# Designing a minibinder for a HAD-type phosphatase

The target is a NIF family HAD-type phosphatase from Gammaproteobacteria.

Target sequence: MNSNKLKSSYEFSIAPNSVLALDLEGTLISNAMSQIPRPNLHPFLTNCKQAFQRIVIFTAINEERFRKIAILLSDEGAAPEWFKDLEYINWSGEHKDLNFIPNSNMSRTILVDDRVEYIQPSQIDYWLYIPEFAPPYPGADNELNLLWEKLLKRHSDLMK

Starting binder: MLENIKNEELLEAAKKALKEYYAKYGGDPDALISGLEVEQNNDQYSDSPYRIVWFYRGDDKPVVMAAVYNRKLKKITRLQIL

In silico complex, binder last:
């Protein structure tokens, strides 16, 4: 399928009933204005797709704006083609409460976010921190690769 | 197949993008362009037509602009001046 990928790629079984909830700004891209993709975004998303049953977008950016950004990233090849079709989570209030994710088991859900302020305090155990992709948006940023290593550990636990 | 883009081409694209930006907001694009150097992201996992490029200037080489260069259009399509 992806003949142009690196020689050393991993194949994984899908973790049943799992949900990977991804923040957008500061996590996958710079911000909604400049929309600079974080280094290693495409292989990160590709790996996530092979490992988790649902990938959802959980962002403060409204759905219309997310779709425009996602189409741009997919069309440019910065993200996989399917990225623009990811499930978007409707939510309100001060926190990204995992109860907003329909038909999900919170104990099998991972929320990736760079900002602790968004984390529902009672749900901090389901949060996986990533340092913000911040100005000057360095090309040496390796945080998506490091996050993937942490996600692999969570995936292994979910497969037990 | 991923090929490195010549720094000259990236610098020319940056000059054009900055000229357009400062035409809208005022200011002197030449002041930012002087001594500009470039580094590009070489994403080994993607055969993408885009590249993330960084432009820097000065003794400590702080990044002054981050941008997305589209290889098909041969232009910067998004930027953030820092």

Nothing here is measured in a lab: every structure is computed, and every effect is judged from the predicted interface.

## The binder's sheet and nearby loops

Binder Val68, on the third strand, rests against the target's Ile36. Does predicted binding survive V68K intact? No, it weakens, and the mutant has no reliable placement on the target. A charged lysine probably makes a poor neighbor for a hydrophobic isoleucine.

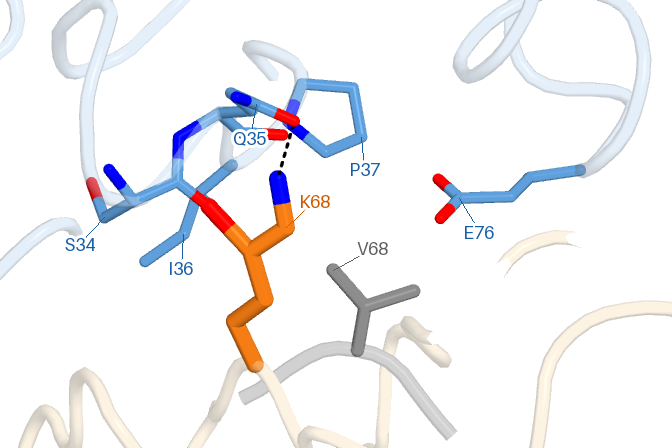
V68K near target Ile36 and Pro37, with the old side chain gray, the new one orange and the target's residues blue. Only one of the repeated predictions is pictured each time, with dashes for its possible hydrogen bonds; some don't hold up in repeat predictions, and the text doesn't count them.

Asp47, in a binder loop, has no lasting contact with the target. Is D47I a predicted downgrade from the reference, the best design so far? Yes, a downgrade, with an uncertain binding position. Contacts don't explain this, though aspartate may help shape the loop.

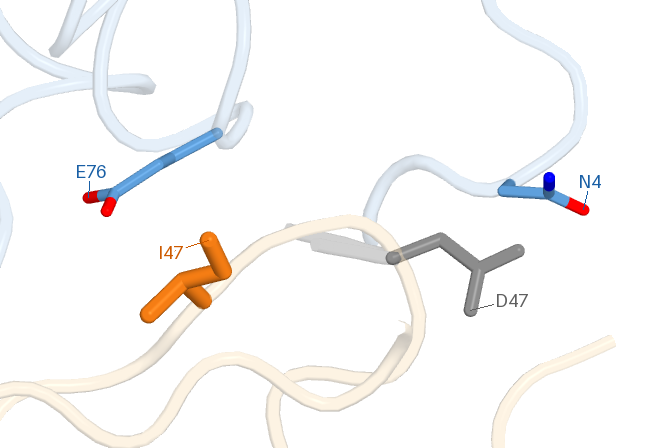
D47I laid onto the reference pose, with target Asn4 and Glu76.

The next mutant combines V68I, R78K and L82P. Besides Val68's contact with target Ile36, this involves binder Leu82, which lies against target Pro136 and Tyr137, and binder Arg78, which touches target Leu72, hydrogen-bonds to the Gln35 backbone and forms a salt bridge with Glu76. Can it out-bind the reference in the model? No, it falls short and finds no dependable pose. Lysine may not reproduce arginine's bonds, but any of the substitutions could be responsible.

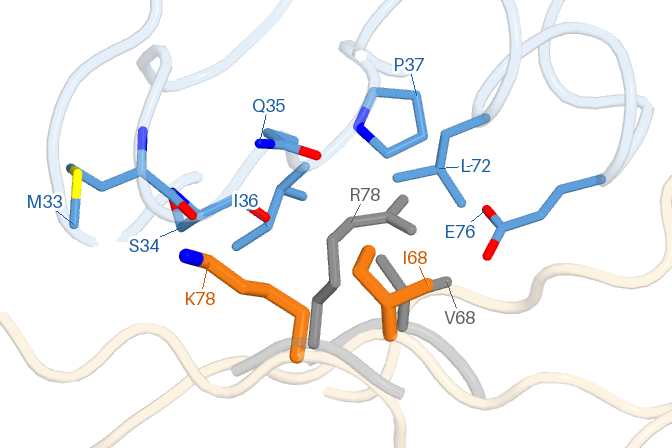
R78K and V68I laid onto the reference pose, near target Gln35, Ile36, Leu72 and Glu76.

Binder Gln80, on the fourth strand, hydrogen-bonds to the target's Asn31, Ser34 and Tyr137. Say we make Q80E: a predicted gain, loss or no real change? A large gain, and this becomes the reference. Glutamate keeps the same partners, while binder Tyr45 moves from target Pro43 to His42. A carboxylate could accept stronger hydrogen bonds, but the contacts don't account for so big an effect.

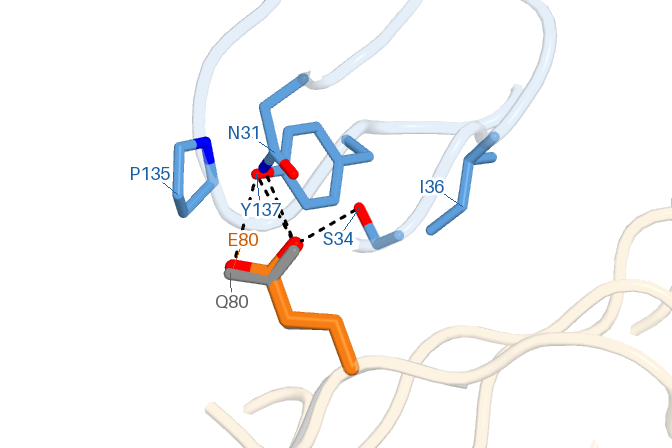
Q80E among target Asn31, Ser34 and Tyr137.

## Around the target's Glu76 and Gly139

Binder Pro49 touches target Glu76, the salt-bridge partner of binder Arg78. Does modelled binding hold up under P49L with R78L? No, it weakens sharply, leaving no credible pose. Leucine can form neither arginine's salt bridge nor its side-chain hydrogen bond, though losing proline's stiffness may also matter.

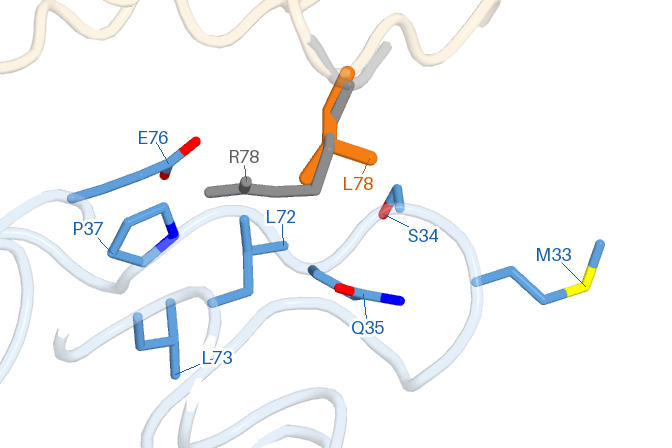
R78L laid onto the reference pose, near target Gln35, Leu72 and Glu76.

Binder Asn41 sits in a loop without a steady target partner. Should we expect N41D to be a downgrade? Yes, the prediction is worse. Aspartate only grazes target Gly139. Some contacts form elsewhere, but binder Trp54 loses its hydrogen bond to the target's Tyr137 backbone, and binder Val63 leaves target Pro136. The cost may therefore be indirect.

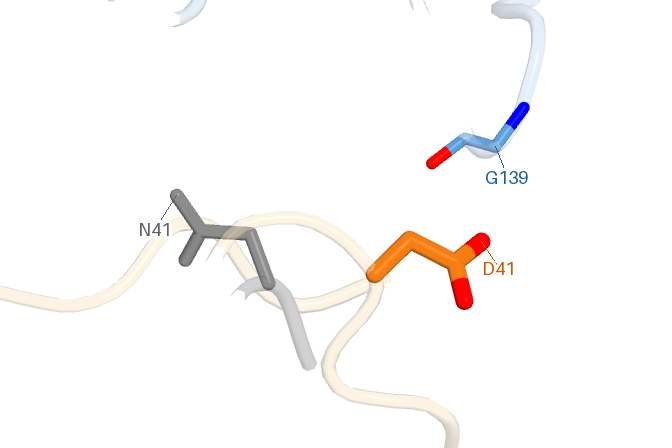
N41D and target Gly139, with the old binder laid onto the new pose.

Tyr50, on the binder's second strand, covers target Pro37, Glu76, Gly77 and Ala78. Is Y50I predicted to out-bind the reference? Yes, and it is carried forward. Isoleucine keeps only the Glu76 contact, so the gain does not come from touching more residues. Its branched side chain may suit the strand, or fit more easily than the ring.

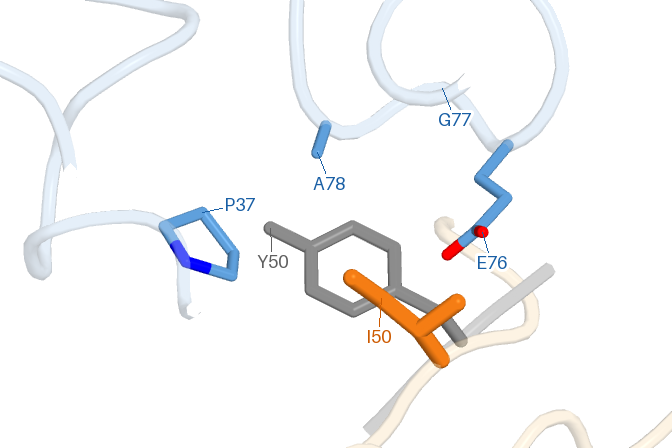
Y50I beside target Pro37, Glu76, Gly77 and Ala78.

## The polar site at Asn31, Ser34 and Tyr137

Binder Glu80 hydrogen-bonds to these target residues. Suppose we introduce E80L: does predicted binding rise, fall or stay put? It falls steeply. Leucine still touches target Ser34 and Tyr137 but cannot hydrogen-bond to them, and binder Ser48 loses its bond to the target's Glu76 backbone. Simply filling this polar site appears insufficient.

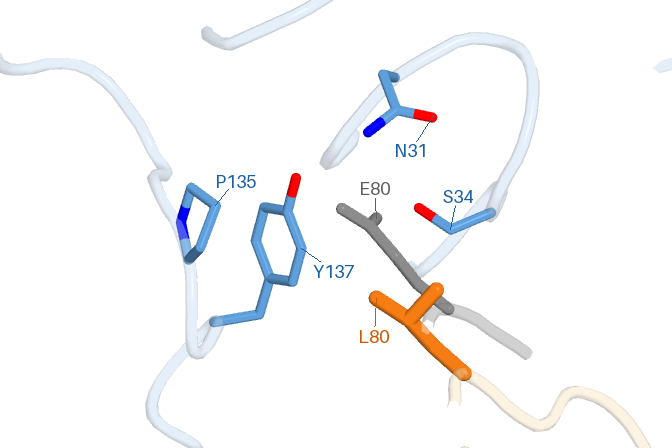
E80L facing target Asn31, Ser34 and Tyr137.

In the reference, binder Ser48 bonds to the target's Glu76 backbone, Arg78 pairs with that residue's side chain, and Glu80 occupies the polar site. Does predicted binding survive S48N, R78V and E80W together? No, it is far weaker, and the model cannot settle on a pose. Disturbing several polar attachments at once is a plausible cause, but their shares can't be separated.

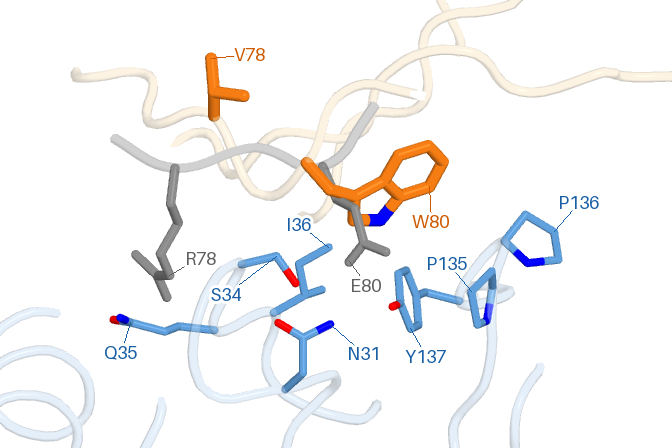
R78V and E80W laid onto the reference pose, near target Asn31, Ser34, Gln35 and Tyr137.

Another mutant changes binder Ser48 and Glu80 along with Ala66, which only brushes target Ile36, Pro136 and Tyr137. Is the combination of S48G, A66E and E80R a computed downgrade? Yes, a large one. The binder shifts: its Glu66 takes over the polar site, while its Arg80 lies against target Met33 and Ser34. Binder Gly48 has no stable contact, and Trp54 loses its bonds to the target backbone. Reaching the site from position 66 seems to come at the expense of other attachments.

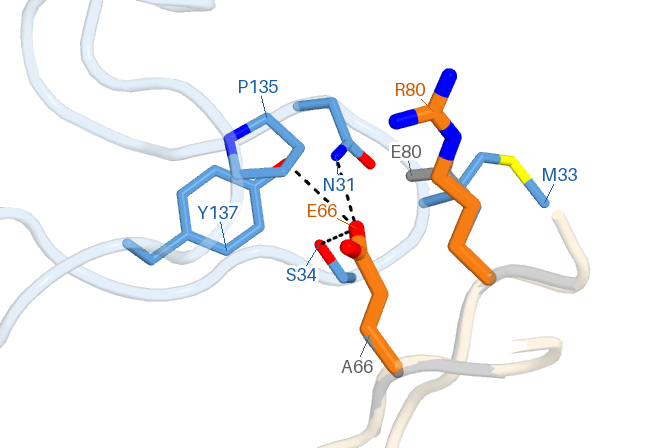
E80R and A66E near target Asn31, Met33, Ser34 and Tyr137, with the old binder laid onto the new pose.

## Along the target's Pro136 loop

Binder Trp54, on the second strand, hydrogen-bonds to the backbone of target Pro136 and Tyr137 and leans on Pro138 and Gly139. Can W54R beat the reference in the prediction? No, it ties, and tryptophan stays. Arginine retains the Pro136 bond and the Pro138 contact. Both side chains offer an NH donor and a flat surface, which may be why either serves.

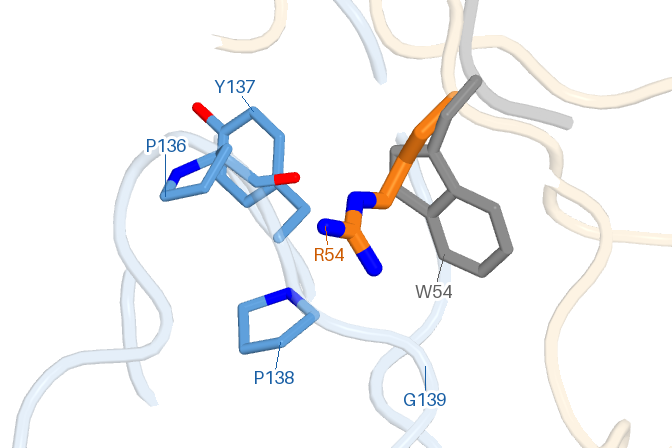
W54R along target Pro136, Tyr137, Pro138 and Gly139.

Binder Glu80 ties this loop's Tyr137 to target Asn31 and Ser34. Say we engineer in E80F: gain, loss or no real change in modelled binding? A heavy loss, with no trustworthy placement. Like leucine, phenylalanine lacks side-chain groups for those hydrogen bonds, and its ring may also crowd the site.

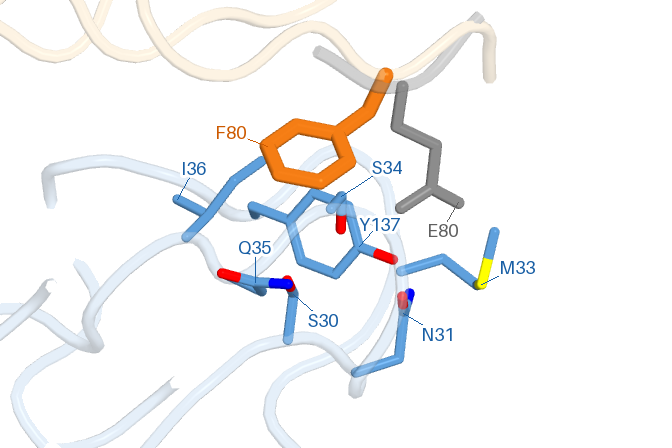
E80F laid onto the reference pose, near target Asn31, Ser34 and Tyr137.

Binder Gln44 makes no consistent target contact, and binder Ala66 just reaches target Ile36, Pro136 and Tyr137. Does predicted binding survive Q44A with A66V? Yes, it improves, and both join the reference. Ala44 remains unengaged, while Val66 sits firmly against the residues alanine only skimmed. Better hydrophobic filling is the likely reason, although neither substitution is tested alone.

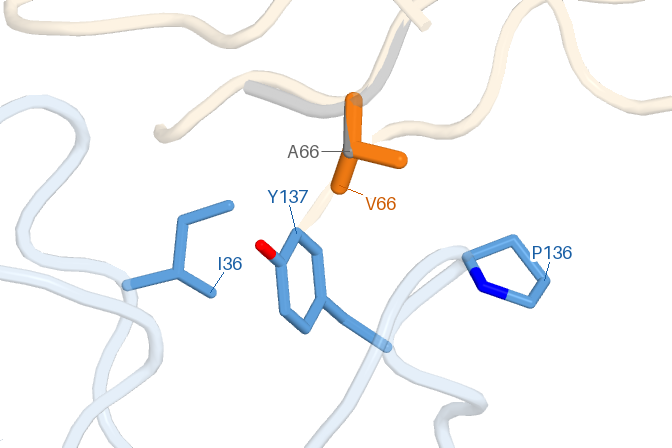
A66V against target Ile36, Pro136 and Tyr137.

With binder Glu80 still bonded to target Asn31, Ser34 and Tyr137, is the reversion E80Q a predicted step down? No, it is essentially a lateral move, and glutamate stays. Glutamine makes the same contacts. Glutamate's earlier advantage thus seems to depend on the surrounding design, and hydrogen bonding looks like a steadier requirement than charge.

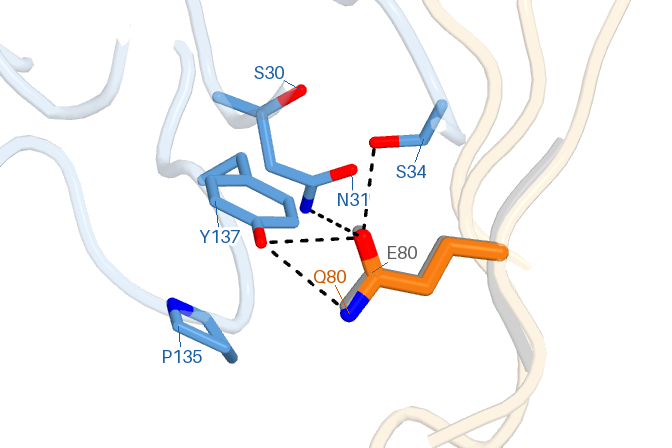
E80Q among target Asn31, Ser34 and Tyr137.

Binder Ile52 touches target Ile36 and Pro37, binder Trp54 bonds to the Pro136 loop, and binder Met65 has no regular target partner. Can I52V, W54R and M65L together out-bind the reference in the model? Yes, they can, and all are kept. Val52 retains the Ile36 contact, Arg54 bonds to the Tyr137 backbone and touches Pro138, and Leu65 stays out of contact. Binder Ala44 also gains a backbone-to-backbone hydrogen bond with target Asn40. That may help, but no single substitution can be credited, and W54R alone was neutral earlier.

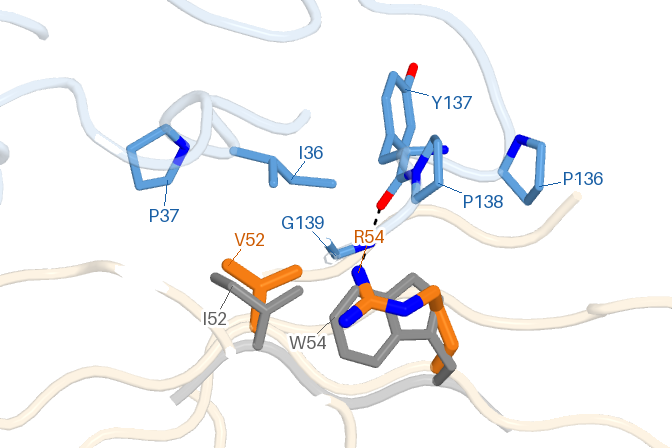
W54R and I52V beside target Ile36, Pro37, Tyr137 and Pro138.

## What this target wants

That mutant is the best design overall, with a confidently modelled interface and far better predicted binding than the start. It carries Q44A, Y50I, I52V, W54R, M65L, A66V and Q80E.

Final binder: MLENIKNEELLEAAKKALKEYYAKYGGDPDALISGLEVEQNNDAYSDSPIRVVRFYRGDDKPVVLVAVYNRKLKKITRLEIL

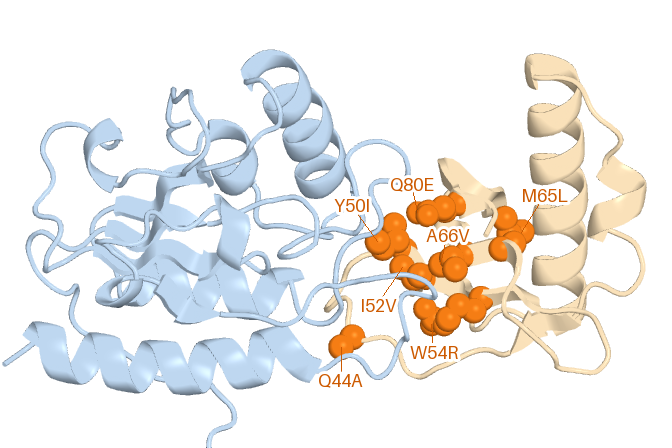
The final complex, with the target pale blue, the binder pale orange and side chains that differ from the start as orange spheres.

The predictions favor glutamate or glutamine at binder position 80, hydrogen-bonding to target Asn31, Ser34 and Tyr137. They also favor keeping binder Arg78 and Ser48 bonded to target Glu76, although those positions were only changed alongside others. Binder position 54 accepts tryptophan or arginine, each donating a hydrogen bond to the backbone of the target's Pro136 loop.

Around these polar attachments, the favored binder side chains are compact and hydrophobic: Ile50 by target Pro37 and Glu76, valines at 52, 66 and 68 around target Ile36, and Val63 and Leu82 against target Pro136.

The predictions argue against leucine or phenylalanine at binder position 80, lysine at 68, and combinations that remove Arg78. Binder loop residues without steady target contacts also deserve care, since both D47I and N41D lower predicted binding.